The site on this target, an IstB-like ATP binding protein from Bacteroidota, poses a mixed chemical problem. A helix and the neighbouring strands expose aromatic and small aliphatic side chains, with lysines and arginines around the edge. A binder has to cover that greasy surface while accommodating the charges beside it. All the structures and binding outcomes here are computational estimates, and none has been measured.

Target sequence: MDQIYNIILMGPSGTGKTFISAGLCVEAVKKGYKAYFRTIDSLINTLKMKEITNTAKAEYKRLLQAHLVVIDDIMLFPVEKKEAVSLFNFINQIYEKTSFIITTNKKPAEWAQMLGDEVLATALLDRLLFQCEVISLSGKSYRLENRKTIFED

Starting minibinder, 91 residues: DNDDFFKEALELLDIIEKNGDEGNEDFQRMIRWIYELLEAAKENMEELGDYLDIILAILRYMAEDLDGLSDEVKKLIRKMIRMLEEKRRQQ

In the starting model, the binder's second helix lies along the target helix that carries Phe19, Gly23, Val26, Val29 and Lys30. Its third helix touches the same target helix and also reaches strand residues Tyr36, Phe37 and Arg38. Each mutant is compared with the parent, meaning the best design up to that point.

## Mutant 1: positions 29 and 37

Changing binder Arg29 to Tyr and Leu37 to Glu makes the predicted affinity much lower. In the parent, Arg29 only grazes target Phe19, while Leu37 rests on target Val26 and Val29. The mutant has no reliable modelled pose, so its contacts cannot be read. A carboxylate facing valines is a plausible culprit, since it would shed water without gaining a polar partner, but the tyrosine may contribute too.

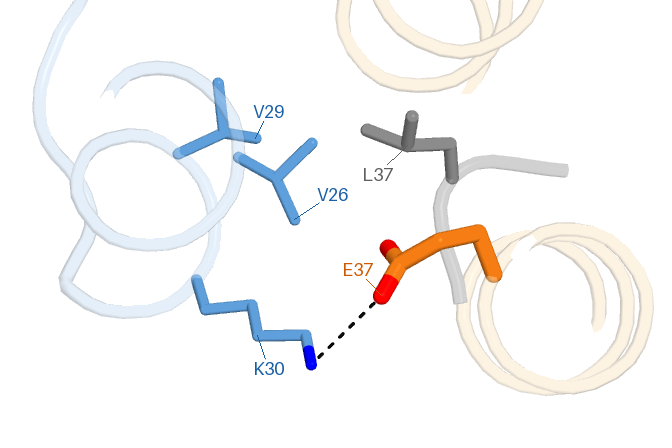
Binder Leu37 to Glu near target Val26, Val29 and Lys30, with the old side chain in gray, the new one in orange and target residues in blue. Here and below, any dashes link polar atoms that lie close in one sampled model; the description keeps to bonds found in a majority of the models.

## Mutant 2: position 26

With binder Asp26 to Ile, the design ranks lower. Both side chains lie against target Phe19, and one might expect isoleucine to suit an aromatic ring better. The contacts do not explain the drop. Possibly this position is exposed enough to prefer a polar residue.

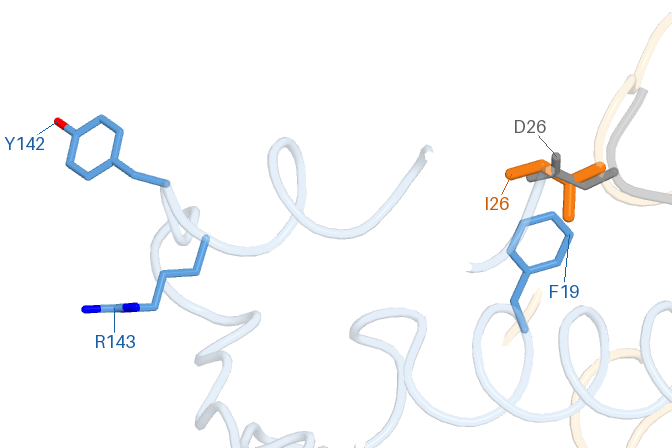
Binder Asp26 to Ile, with target Phe19, Tyr142 and Arg143.

## Mutant 3: position 54

Binder Ile54 to Gln brings a large fall in predicted affinity. The isoleucine sits against target Cys25, whereas the glutamine lies against target Phe37, and binder Leu37 and Tyr51 both lose touch with target Val29. At the edge, binder Glu47 meets target Arg62 and binder Arg88 pairs with target Glu59, but binder Asp50 also comes near that glutamate's like charge. The likely reading is that a longer, polar side chain upsets the hydrophobic centre, and new peripheral contacts cannot make up for it.

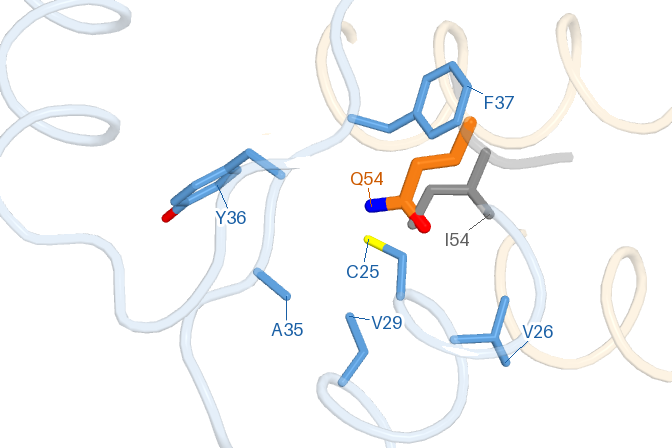
Binder Ile54 to Gln among target Cys25, Val26, Val29, Ala35, Tyr36 and Phe37.

## Mutant 4: positions 30 and 54

The combination of binder Met30 to Phe and Ile54 to Tyr ranks far below the parent. The contacts at stake are Met30 on target Phe19 and Ile54 on target Cys25, and the mutant cannot be placed on the target with confidence. Both replacements are bulky, rigid rings, so crowding is a reasonable guess, though either or both could be responsible.

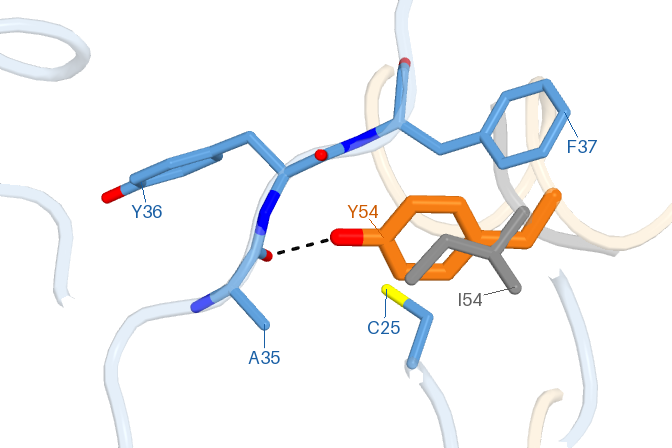
Binder Ile54 to Tyr, with target Cys25, Ala35, Tyr36 and Phe37.

## Mutant 5: positions 30 and 50

Predicted affinity is much lower for binder Met30 to Glu together with Asp50 to Asn. Again no dependable pose emerges. Glutamate puts a charge where methionine covered target Phe19. Asparagine removes the charge with which Asp50, lying on target Tyr36, forms salt bridges to target Arg38 and Arg62. This pair cannot tell us which change matters more.

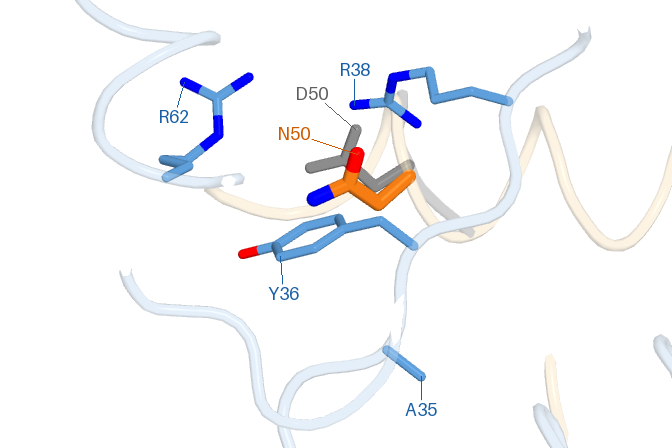
Binder Asp50 to Asn, with the mutant laid onto the parent's pose beside target Ala35, Tyr36, Arg38 and Arg62.

## Mutant 6: positions 29 and 54

Binder Arg29 to Lys plus Ile54 to Met ranks lower. Lysine, like the arginine, hardly reaches target Phe19. Methionine leaves target Cys25 for target Val29 and Tyr36, and binder Leu37 and Tyr51 come off Val29. The Glu47 and Arg88 edge contacts of mutant 3 reappear. That resemblance points toward position 54, although the lysine's share is not separated.

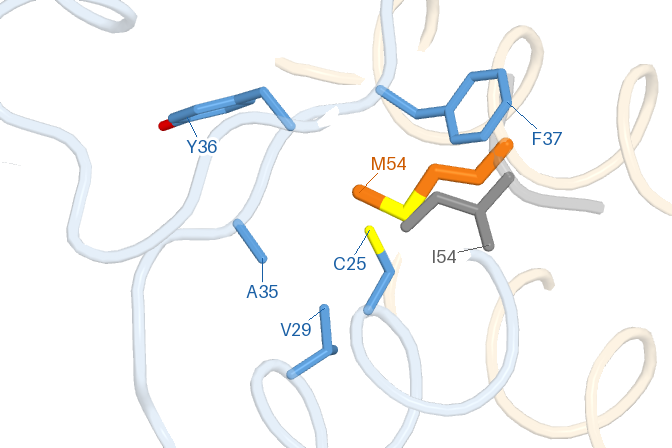
Binder Ile54 to Met among target Cys25, Val29, Ala35, Tyr36 and Phe37.

## Mutant 7: position 36

Mutating binder Glu36 to Asn lowers the predicted affinity. Glutamate lies along target Lys30 and forms a salt bridge with it, while the shorter, neutral asparagine keeps no lasting contact with the target. Leaving that lysine unengaged probably accounts for the loss.

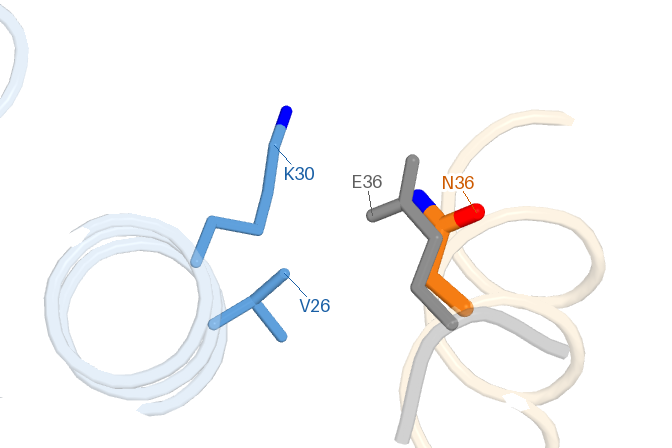
Binder Glu36 to Asn, with target Val26 and Lys30.

## Mutant 8: position 23

Binder Gly23 to Asn ranks higher and becomes the parent. This position lies in a binder loop, and neither residue makes a persistent contact with the target, so the interface offers no direct explanation. Asparagine tolerates many of the turn conformations that glycine does while being less flexible, and it may steady the loop ahead of the second helix.

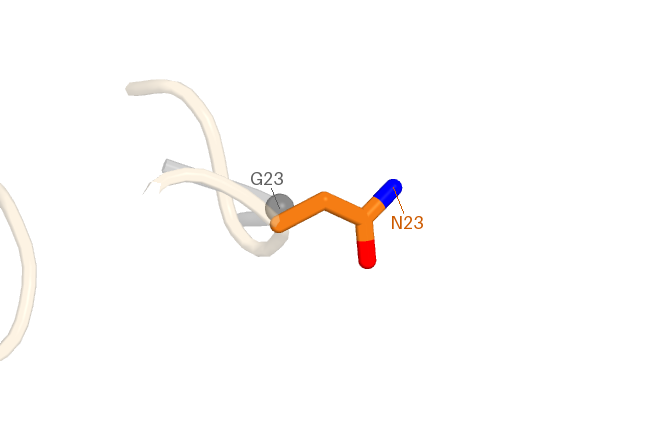
Binder Gly23 to Asn, with no target residue near enough to be drawn.

## Mutant 9: position 57

For binder Ala57 to Ser, the predicted affinity is much lower. Both residues sit against target Phe37, so the contact survives and only its chemistry changes. Presumably the added hydroxyl is costly to bury against an aromatic ring without a good hydrogen-bond partner. Serine is also a poorer helix former than alanine.

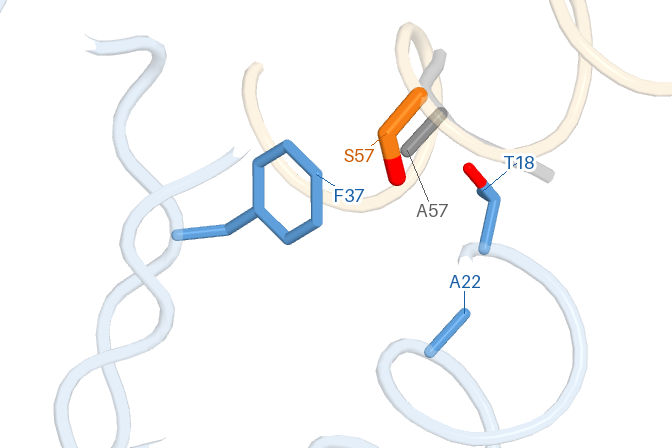
Binder Ala57 to Ser, with target Thr18, Ala22 and Phe37.

## Mutant 10: positions 29 and 50

Binder Arg29 to Gln with Asp50 to Pro gives a higher predicted affinity, and both mutations join Asn23 in the new parent. In the outgoing parent Arg29 rests on target Phe19, and glutamine does the same. Proline stays on target Tyr36 but gives up the salt bridges to target Arg38 and Arg62. Binder Asp53 also loses its bridge to Arg38, while binder Glu46 gains a backbone hydrogen bond with Arg62.

So the design improves in the model despite losing ion pairs, which are often worth little when exposed to water. Proline can stabilise the beginning of a helix and offers a nonpolar ring to the tyrosine, while glutamine removes a positive charge facing a basic site. Either could supply the gain.

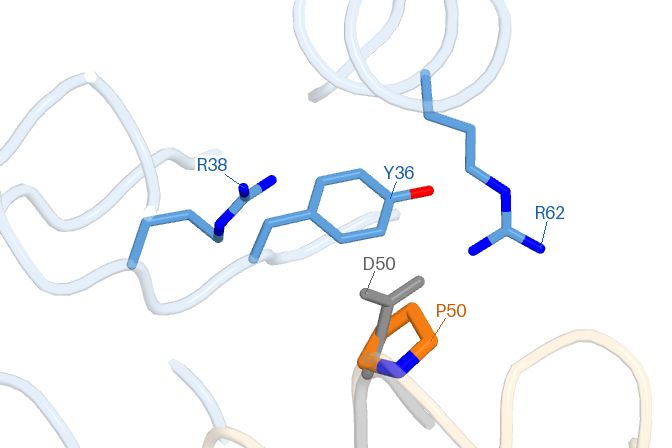
Binder Asp50 to Pro, with target Tyr36, Arg38 and Arg62.

## Mutant 11: positions 33 and 50

Pairing binder Trp33 to Tyr with Pro50 to Asp sends the design far down the ranking. Tryptophan spans target Phe19, Gly23 and Val26, whereas tyrosine no longer reaches Phe19. Binder Glu36 picks up target Val26, the salt bridges from binder Asp50 and Asp53 return, and the Glu46 hydrogen bond goes. A glycine leaves a hollow on a helix face that a broad indole can fill, so the smaller ring is a likely liability. Removing the proline may add to the cost.

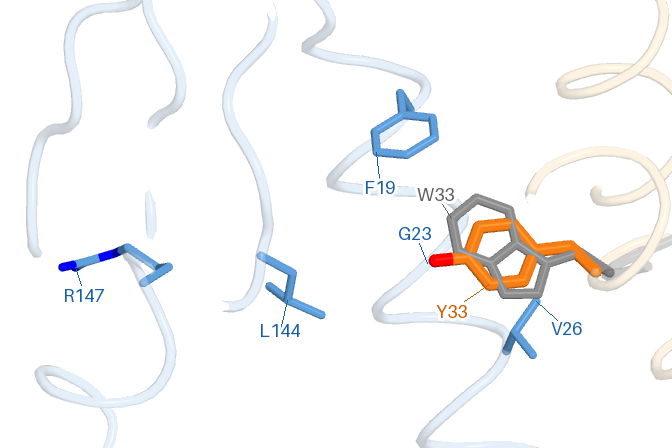
Binder Trp33 to Tyr, with target Phe19, Gly23, Val26, Leu144 and Arg147.

## Mutant 12: position 54

On its own, binder Ile54 to Met ranks much lower than the parent. Methionine again abandons target Cys25, this time for target Val29 and Ala35, and the binder shifts on the target. Binder Leu37 loses target Val29, and binder Glu47 loses its salt bridge to target Lys34. Methionine is hydrophobic too, so the position appears to need isoleucine's compact, branched shape, which fits the glutamine and tyrosine mutants as well.

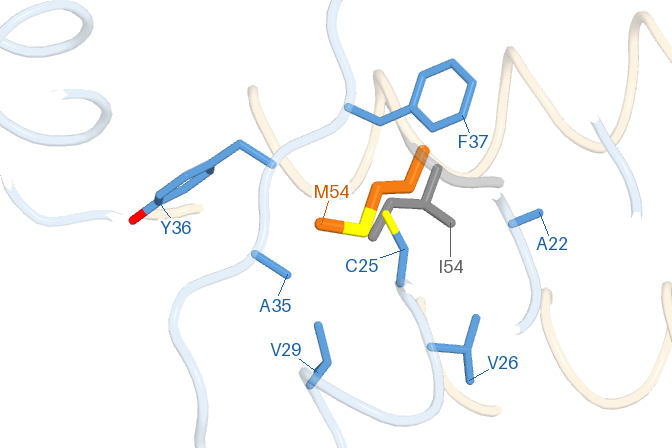
Binder Ile54 to Met among target Ala22, Cys25, Val26, Val29, Ala35, Tyr36 and Phe37.

## Mutant 13: position 46

Binder Glu46 to Asp leaves the predicted affinity about the same, and the parent is kept. The backbone hydrogen bond with target Arg62 gives way to a glancing contact. That bond therefore seems to contribute little and is an unlikely explanation for mutant 10.

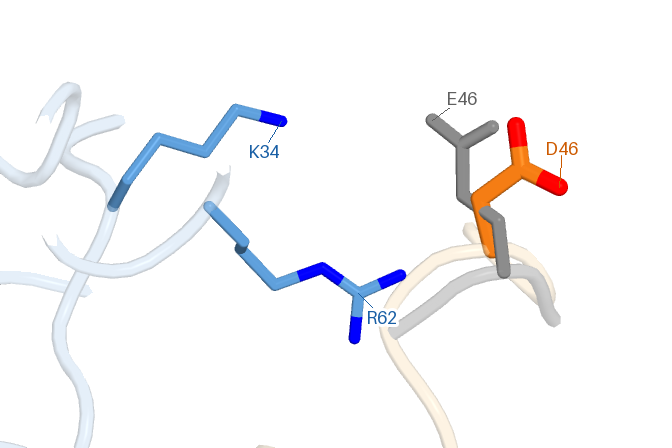
Binder Glu46 to Asp, with target Lys34 and Arg62.

## Mutant 14: positions 43 and 57

A lower ranking follows binder Glu43 to Lys combined with Ala57 to Val. Position 43 has no stable target contact with either residue. Valine still meets target Phe37, but binder Asp65 loses target Gly14 and the Glu46 hydrogen bond disappears. The branched side chain may hold the third helix slightly off the target, although the charge reversal could also matter near a basic surface.

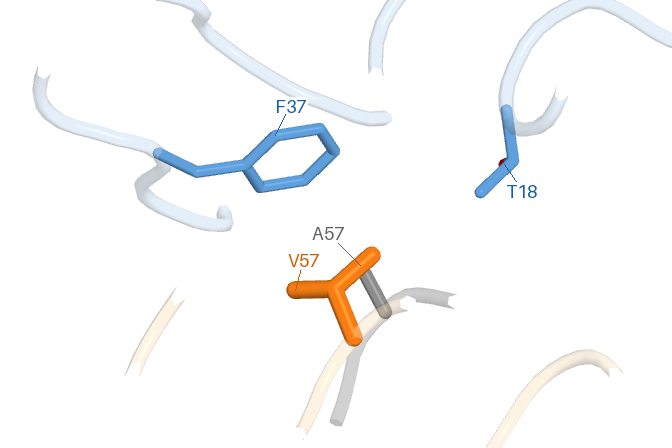
Binder Ala57 to Val, with target Thr18 and Phe37.

## Mutant 15: position 36

With binder Glu36 to Trp, the ranking is essentially unchanged and the parent stays. The salt bridge to target Lys30 goes, but the indole lies against that lysine and target Val29. Binder Leu37 loses Val29, the Glu46 hydrogen bond drops out, and binder Arg88 pairs with target Glu59. Nonpolar contact with the lysine's long chain can apparently stand in for charge pairing.

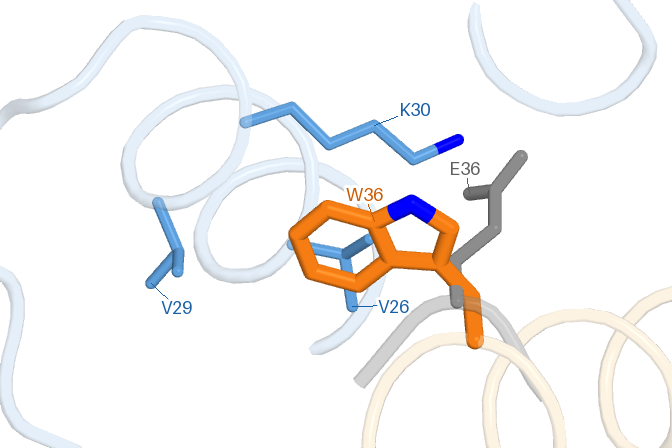
Binder Glu36 to Trp, with target Val26, Val29 and Lys30.

## Mutant 16: position 36

Predicted affinity is also level with the parent for binder Glu36 to Asp, so Glu36 is retained. Aspartate no longer lies along target Lys30 but keeps the salt bridge. Since similarly sized asparagine ranked lower in the earlier parent, the position seems to need some hold on Lys30, through either charge or packing.

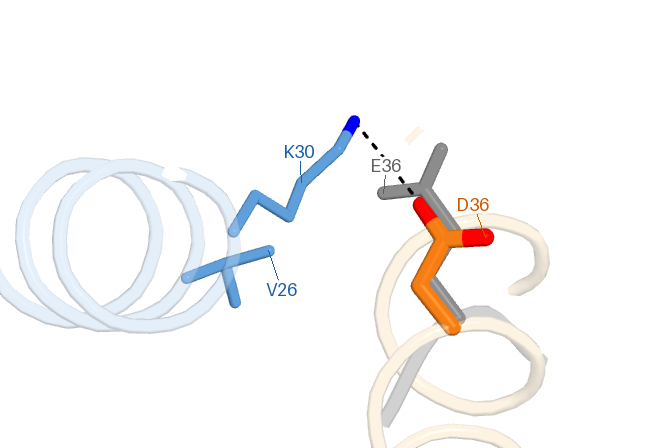
Binder Glu36 to Asp, with target Val26 and Lys30.

## What the target wants

The best design overall is mutant 10, carrying Gly23 to Asn, Arg29 to Gln and Asp50 to Pro. It ranks higher than the start, and its interface is predicted with confidence.

Final sequence: DNDDFFKEALELLDIIEKNGDENNEDFQQMIRWIYELLEAAKENMEELGPYLDIILAILRYMAEDLDGLSDEVKKLIRKMIRMLEEKRRQQ

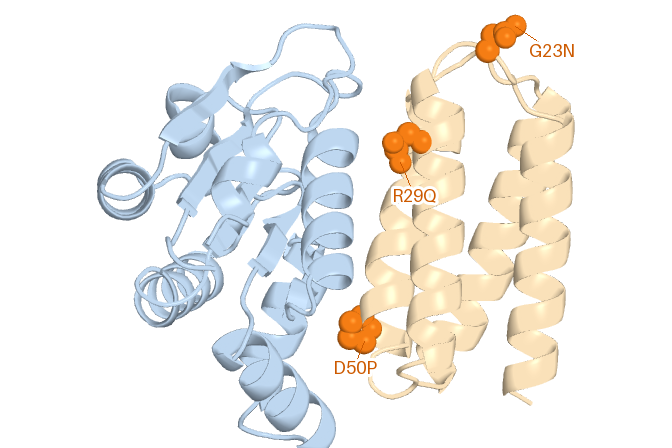
The final complex, with the target in pale blue, the binder in pale orange and the side chains that differ from the start as orange spheres.

The predictions favor a closely fitted nonpolar centre. The clearest preferences are for compact, branched Ile54 on target Cys25 and small, nonpolar Ala57 on target Phe37. They also favor keeping the binder's broad Trp33 across target Phe19, Gly23 and Val26, its flexible Met30 on target Phe19, and its aliphatic Leu37 on target Val26 and Val29, though these were only changed in pairs. Binder Tyr51, Ile58 and Tyr61 complete the modelled patch and remain untested.

Around the edge, the predictions favor an acid or a large aromatic at binder position 36 to engage target Lys30, aspartate over isoleucine at position 26, asparagine over glycine at loop position 23, and Gln29 together with Pro50. They argue against adding polar groups or charges to the centre, putting longer or bulkier residues at position 54, and giving up central packing for salt bridges at the rim.